Fitting a minibinder to the loops of ferredoxin-1

How do you hold on to a surface where greasy side chains, exposed backbone and charged groups all lie close together? Burying a polar group costs it its water, so a binder has to cover the nonpolar parts without leaving their neighbors short of partners. That is the problem posed by this site on ferredoxin-1, a small iron-sulfur electron carrier from Cyanobacteriota.

The target sequence is: MSGNGEIYSITLVNETEGLNTTIQVREDEYIYDAAVAQNVDIPVSCCAGVCVTCAGKILEGDVDQEHNFLKPDELEAGFVLTCRAYPQSNCVIQTHQEDSLLALY

The starting design, a helical minibinder of 94 residues, is: GPIREDPRLQEVAERIMELFRISEDQAFELIELSVIVFEVNGDNLTVDMIADIFRTYLFRNNGRKSFDFKQNPELRAILSDLLEAIKEYMARLQ

The predicted pose of the binder on its target:
Amino acid sequence: MSGNGEIYSITLVNETEGLNTTIQVREDEYIYDAAVAQNVDIPVSCCAGVCVTCAGKILEGDVDQEHNFLKPDELEAGFVLTCRAYPQSNCVIQTHQEDSLLALY
Amino acid sequence: GPIREDPRLQEVAERIMELFRISEDQAFELIELSVIVFEVNGDNLTVDMIADIFRTYLFRNNGRKSFDFKQNPELRAILSDLLEAIKEYMARLQ
């Protein structure tokens, strides 16, 4: 992907958590890492893209996910592992979506 | 593979199979996922992180919706032993 140092605005939302915050995320930076650096609390566990604790749901925008863990139906529903995802555009992402993802089962 | 041949990991796999009533293949898939997480996190890997791996896997593949992955004492003992076995296994690969 591009190495031109693009920076995207990523709006992290969750009504139940009272979250509606926009952070700046480099195109070569994981969304979770940027959230931590900007004091936005997102759940995390494995940080390796093999669990869904950090899951969010993309409402707008595109990401590049550095894992092969999410199944096609999970990806089609808009789920993202924020700990292993780079933004490819400005995004709006609903956070705290582990239970929503597992509800598919 | 080398993971399946390790005596300590074999012992843990048997305990996983018994607790969840799953196949040997599934038990080793869980162990392999845990090794991947160790490769990323090193000494920062915790029992709680491994429990989250188990919860995700068993939910998606076996429908374990009501099991208490955070507080079940038998599971936590198994995961503590798994963590130590992974550390020993990975140390031998250096």
């Amino acid at each position: 992907m591009s190495g031109n140092g693009e920076i995207y605005s990523i709006t992290l939302v969750n009504e139940t958590e009272g979250l509606n915050t926009t952070i700046q995320v480099r195109e070569d930076e994981y969304i979770y890492d940027a959230a931590v650096a900007q004091n936005v609390d997102i759940p995390v566990s494995c940080c390796a893209g093999v669990c869904v604790t950090c899951a969010g749901k993309i409402l707008e925008g595109d990401v590049d996910q550095e894992h092969n863990f999410l199944k096609p139906d999970e990806l089609e529903a808009g789920f993202v592992l924020t700990c292993r995802a780079y933004p490819q555009s400005n995004c709006v992402i609903q956070t705290h979506q582990e239970d929503s993802l597992l509800a598919l089962y | 593979g080398p993971i399946r041949e390790d005596p300590r990991l074999q012992e843990v796999a048997e305990r996983i199979m018994e607790l969840f009533r799953i196949s040997e293949d599934q038990a080793f898939e869980l162990i392999e996922l845990s090794v991947i997480v160790f490769e990323v996190n090193g000494d920062n890997l915790t029992v709680d992180m491994i429990a989250d791996i188990f919860r995700t896997y068993l939910f998606r593949n076996n429908g374990r919706k009501s099991f208490d992955f955070k507080q079940n004492p038998e599971l936590r003992a198994i995961l503590s032993d798994l963590l130590e076995a992974i550390k020993e296994y990975m140390a031998r690969l250096q």

All the structures here, and the effect of every change, come from computation rather than measurement. Each mutant is built on the running best and compared with it, beginning with the starting design.

The first mutant combines V37L and R60L. V37, on binder helix 2, rests against target C46. R60, on helix 3, hydrogen-bonds to the backbone of target F69, forms a salt bridge with E74, and lies along F69, Y105 and the similarly charged K71. The predicted grip of this variant loosens sharply. No reliable pose emerges, so there are no new contacts to inspect, and the blame cannot be divided between the changes.

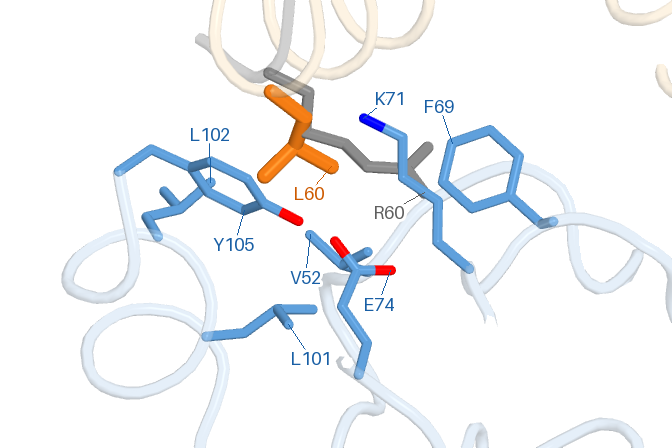
R60L near target F69, K71, E74 and Y105, with the old side chain in gray, the new one in orange and target residues in blue. Only one of the repeated predictions is pictured each time, with dashes for its possible hydrogen bonds; the description keeps to bonds found in a majority of the models.

D52I replaces a helix 3 aspartate that touches target S45 and hydrogen-bonds to it. Our model suggests that this has little effect on recognition of the target. Isoleucine still touches S45, without the hydrogen bond. Elsewhere, binder I36 gains target V50 while binder R55 loses its salt bridge to target D99, among other shifts that may roughly cancel.

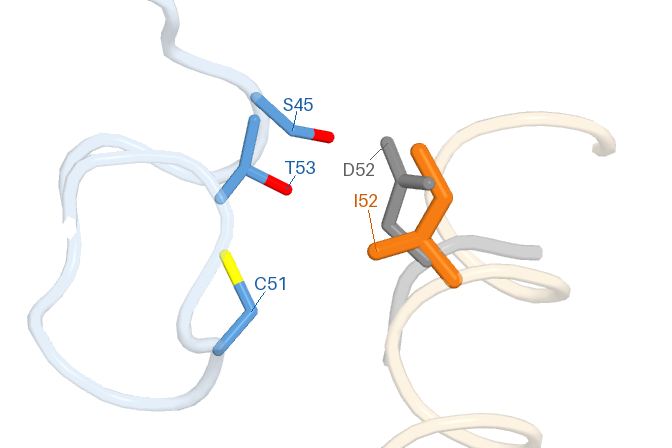
D52I beside target S45, C51 and T53.

I53W puts tryptophan in place of a helix 3 isoleucine that only grazes target V50 and C51. What it does, basically, is reduce predicted binding. The ring reaches target C46, but an added contact need not be a benefit: this may be too much bulk so close to the loop.

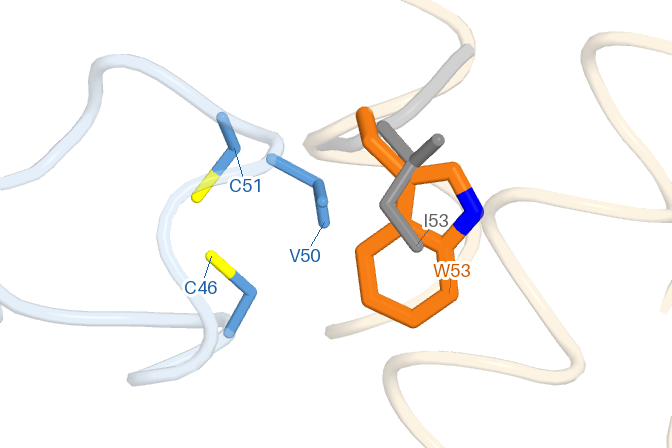
I53W with target C46, V50 and C51.

Next come R60P and K65R. R60 spans target F69, K71, E74 and Y105, while K65, in a binder loop, hydrogen-bonds to the Y105 backbone. When the pair is modeled, the complex is severely destabilized, and the binder has no clear placement. Proline lacks arginine's polar tip and tends to break helices, a plausible cause, though K65R could contribute.

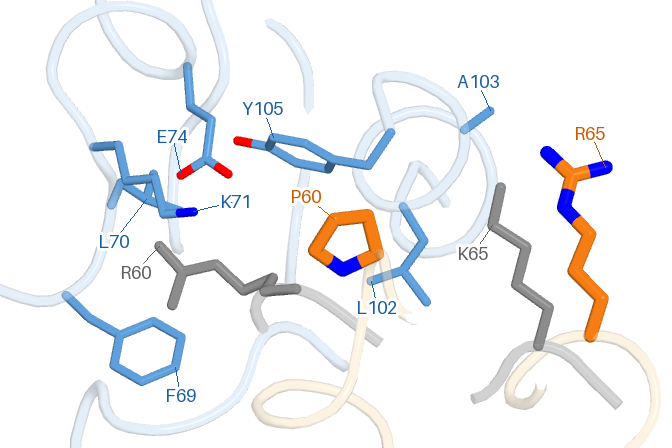
R60P and K65R near target F69, K71, E74 and Y105.

L33I reshapes a helix 2 leucine that leans on target V50, and the accompanying R60E reverses the charge facing target E74. Modeled together, they appear to impair binding greatly. The pose is too uncertain to read. Repulsion from E74 is a reasonable guess, with the share of L33I unknown.

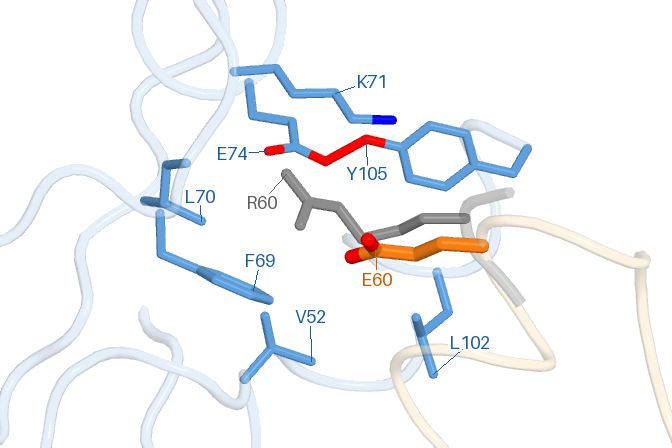
R60E alongside target F69, K71 and E74.

D48N neutralizes a helix 3 residue that just brushes target S45, while R60W offers an aromatic ring where arginine meets target F69 and Y105. Here's my read on the prediction: probably a large loss in affinity. No trustworthy complex forms. If position 60 is responsible, a broad ring is no substitute for a flexible, charged chain.

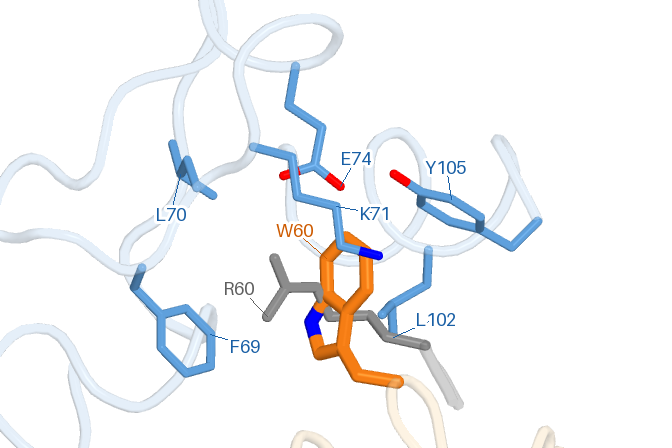
R60W near target F69, E74 and Y105.

R60D changes only the arginine that links the target's F69 backbone and E74. The computed grip of this variant slackens drastically, again without a dependable pose. This time position 60 alone accounts for the loss. Leucine, proline, glutamate, tryptophan and aspartate all lack arginine's far-reaching positive charge, which suggests a common cause for the mutants carrying them.

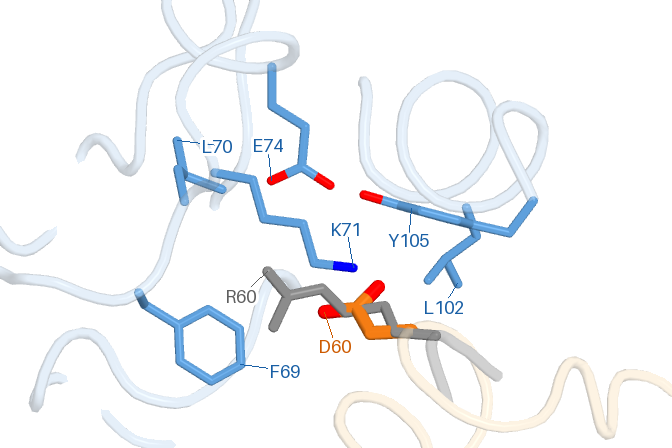
R60D with target F69, K71, E74 and Y105.

R55Y exchanges another helix 3 arginine, this one salt-bridged to target E98 and D99. Our model suggests that recognition stays about the same. Tyrosine settles against target L102, binder R60 also reaches L102, and binder F59 picks up target Y105. Either this packing compensates, or the salt bridges are worth little, as is common when water competes for them.

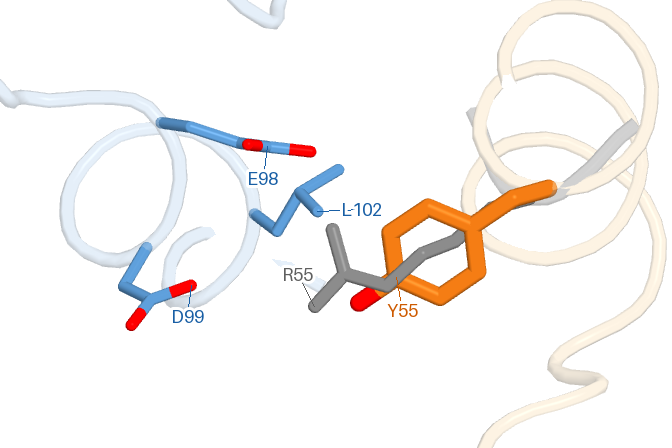
R55Y beside target E98, D99 and L102.

T56S removes a methyl group from a helix 3 threonine nestled against target C51, V52 and F69. Basically, it gives predicted binding a large boost, and this mutant becomes the running best. Serine keeps those neighbors and adds a hydrogen bond to the V52 backbone. Binder I53 now meets target V50, binder R60 meets target L102, and binder N61 hydrogen-bonds to target K71. Losing the methyl probably lets the hydroxyl aim at the backbone and the helix sit more snugly.

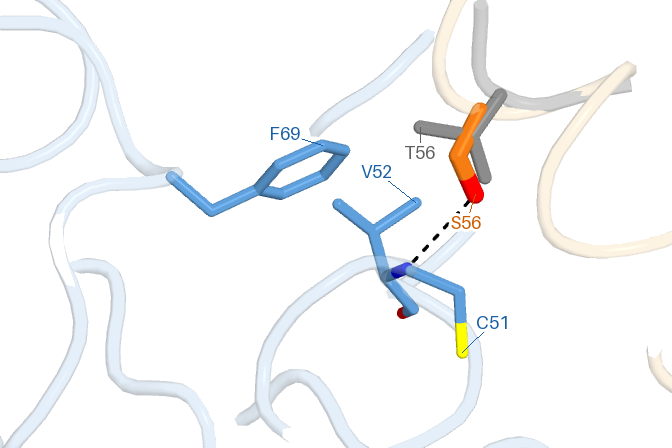
T56S against target C51, V52 and F69.

F59V, a turn further along helix 3, shrinks a phenylalanine that rests on target L102. When it is modeled, the complex is stabilized, so F59V joins T56S in the running best. Valine still touches L102, and binder I53 loses its contact with target V50. These contacts do not explain the gain, though the large ring is evidently dispensable.

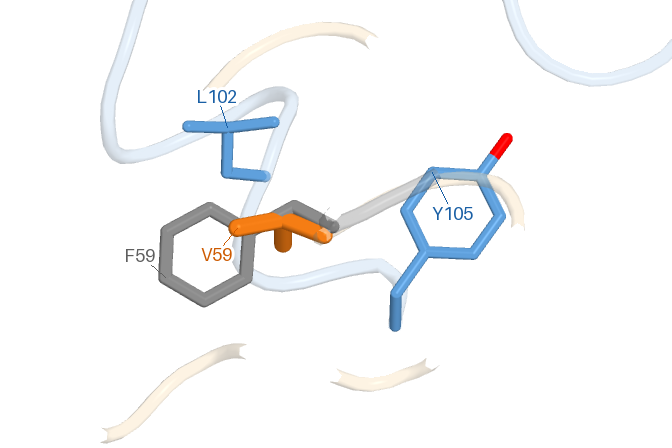
F59V near target L102 and Y105.

V40Y enlarges a helix 2 valine touching target A48. Its companion, R60V, shortens the arginine that now lies across target F69, K71, L101, L102 and Y105 and pairs with E74. In the model, this combination appears to impair binding severely. Tyrosine keeps A48, adds target C47 and hydrogen-bonds to target R84. Valine retains only packing with F69 and Y105, and the bond from binder N61 to K71 disappears. Given R60D, the lost arginine network is the likelier cause.

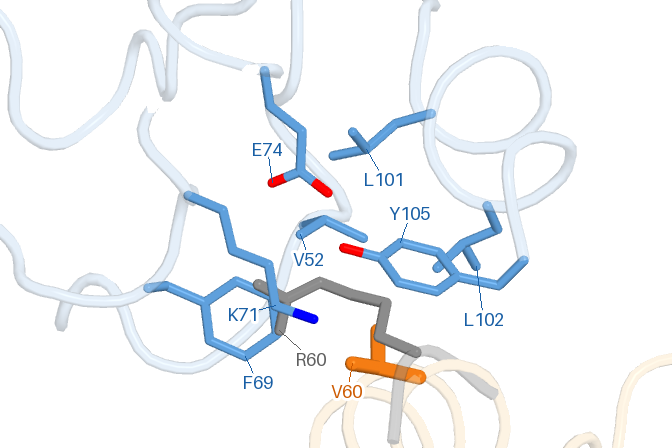
R60V among target F69, K71, E74, L102 and Y105.

V37M lengthens the binder residue on target C46, and S56E replaces the serine bonded to the target's V52 backbone. My read on this prediction is probably a steep drop in affinity. Methionine touches target S45 as well as C46. Glutamate hydrogen-bonds to the V52 backbone and to target T53, but brings its negative charge close to target E98, and binder N41 loses its bond to C46. Repulsion and crowding may outweigh the new contacts, though neither change is tested alone.

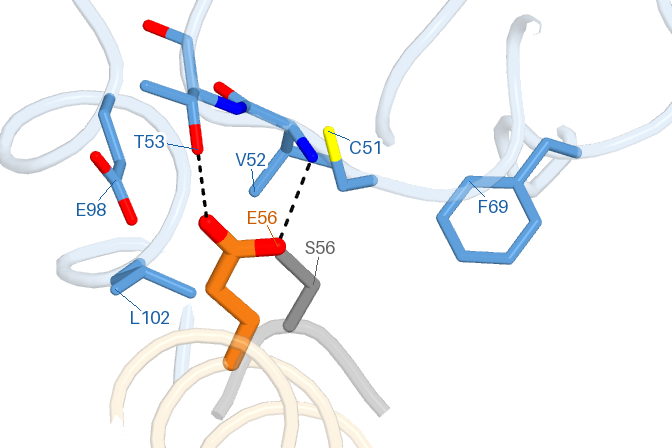
S56E with target V52, T53, F69 and E98.

N41Y and D52L alter hydrogen-bonding residues: N41, on helix 2, bonds to the backbone of target C46, and D52 to target S45. The predicted grip of this variant weakens greatly. Tyrosine lies against C46 and bonds to the S45 backbone instead, leucine hardly reaches the target, and binder V40 comes off target A48. Since D52I is tolerated in the starting design, I suspect the bulky tyrosine, but the pair cannot settle that.

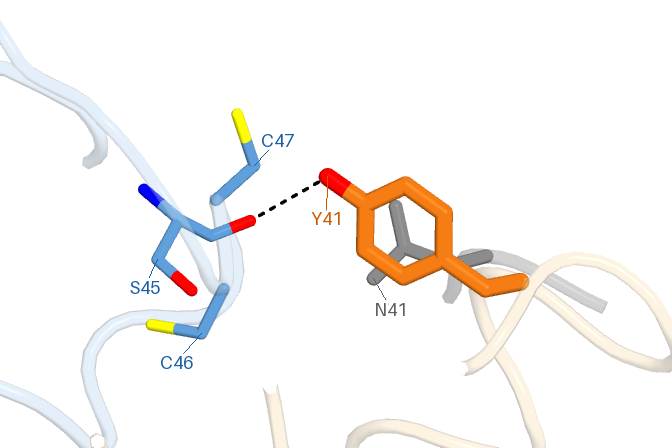
N41Y beside target S45, C46 and C47.

S80A changes a helix 4 serine that has no lasting contact with the target. Our model suggests that recognition is essentially unaffected. Alanine makes no lasting contact either, presumably because the position lies away from the interface.

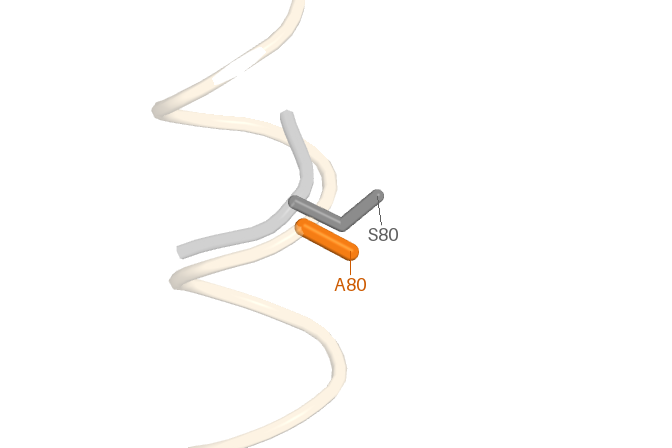
S80A, with no target residue near enough to draw.

R55Q takes the charge off the arginine that pairs with target E98 and D99 and, in the running best, also touches target L102. What it does, basically, is leave predicted binding as it was. Glutamine keeps L102 and gives up the salt bridges. Together with R55Y, this suggests that those bridges contribute little.

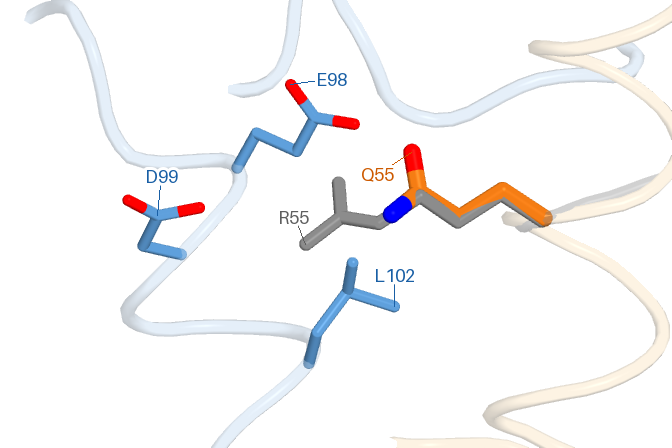
R55Q near target E98, D99 and L102.

N41Q extends the amide that bonds to the target's C46 backbone, and L75F alters a helix 4 residue with no regular target contact. When they are modeled, the stability of the complex hardly moves, and neither is kept. Glutamine preserves the backbone bond, phenylalanine stays off the interface, and binder M49 slips from target S45. Either amide seems able to serve at position 41.

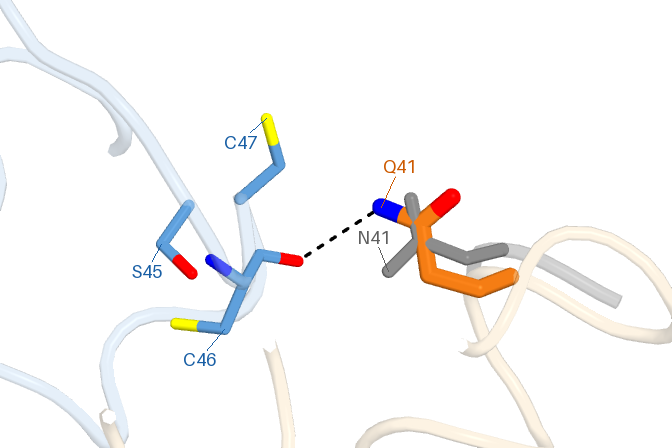
N41Q with target S45, C46 and C47.

M49Y and R55V both fall on helix 3, where methionine touches target S45 and arginine engages target E98, D99 and L102. As modeled, they appear to impair binding. Tyrosine keeps S45, but valine only skims E98 and L102. The tolerated replacements at position 55 both reach L102, so valine may be too short, although M49Y could also carry a cost.

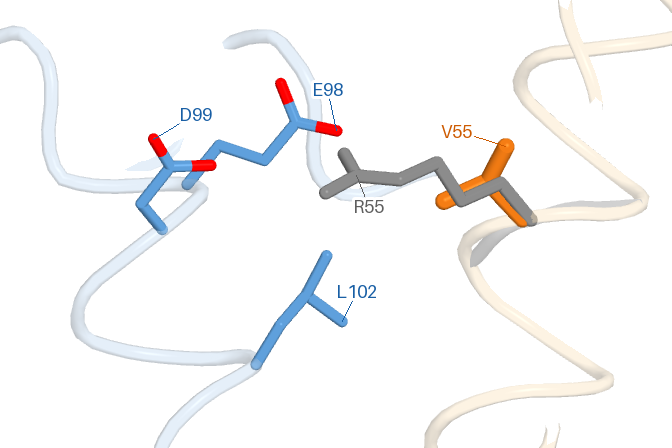
R55V alongside target E98, D99 and L102.

V37A trims the valine resting on target C46, while N41Q again lengthens the amide bonded to that residue's backbone. Here's my read on the modeled pair: probably a gain in affinity. Both changes enter the running best. Alanine only grazes the loop, and glutamine keeps the hydrogen bond. Binder L33, I36 and I53 gain contacts with target F69, V50 and C46, respectively, while binder M49 loses target S45. The smaller residue may let its neighbors close in. The earlier neutral result with N41Q points toward V37A, but the changes could be working together.

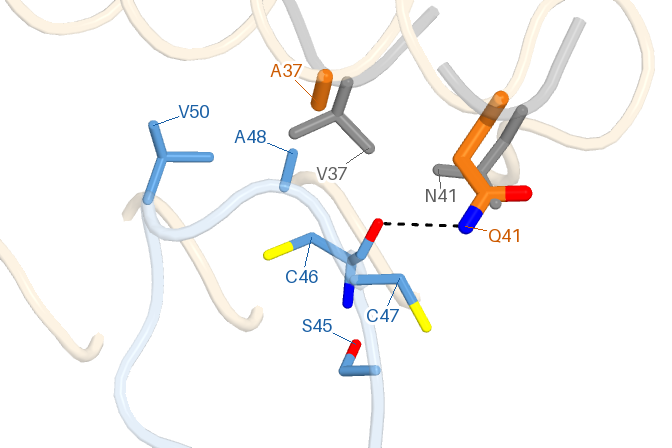
V37A and N41Q against target S45, C46, C47, A48 and V50.

L33Y enlarges the leucine now touching target V50 and F69, and Q41L removes the amide bonded to the C46 backbone. The predicted grip of this variant neither tightens nor loosens appreciably, so the running best stands. Tyrosine keeps the same partners, and leucine trades the hydrogen bond for packing against target C46 and C47, perhaps an even exchange.

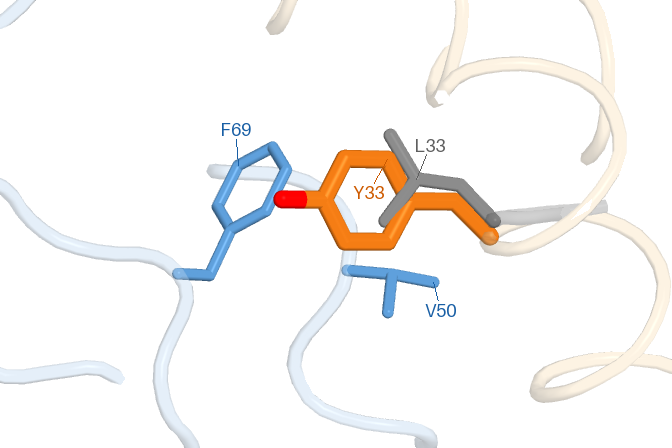
L33Y beside target V50 and F69.

The best design overall carries V37A, N41Q, T56S and F59V. It ranks far above the start, with a confidently predicted interface.

Its sequence is: GPIREDPRLQEVAERIMELFRISEDQAFELIELSVIAFEVQGDNLTVDMIADIFRSYLVRNNGRKSFDFKQNPELRAILSDLLEAIKEYMARLQ

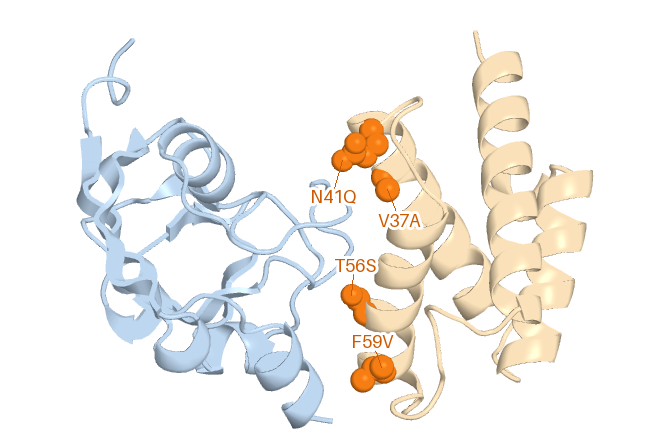
The whole final complex, with the target in pale blue, the binder in pale orange and the side chains that differ from the start as orange spheres.

So what does this target want from a binder? Above all, the predictions favor arginine at binder position 60 and serine at 56. The arginine lies across the target patch around F69, L102 and Y105 while bonding to backbone and pairing with E74. The serine fits against target C51, V52 and F69 and bonds to the V52 backbone, in a spot where even threonine seems too large.

Along the target's cysteine-rich loop, the predictions favor modest nonpolar side chains: binder L33, I36, V40 and I53, with alanine at 37 accompanied by glutamine at 41. Valine is preferred to phenylalanine at binder position 59. Position 52 accepts aspartate or isoleucine, and position 55 can do without its charge, though it may need enough length to reach target L102.

The predictions argue against replacing binder R60 or putting tryptophan at 53. With less certainty, because the changes come in pairs, they also discourage an acid at 56, a short side chain at 55, and bulky residues at 37 or 41.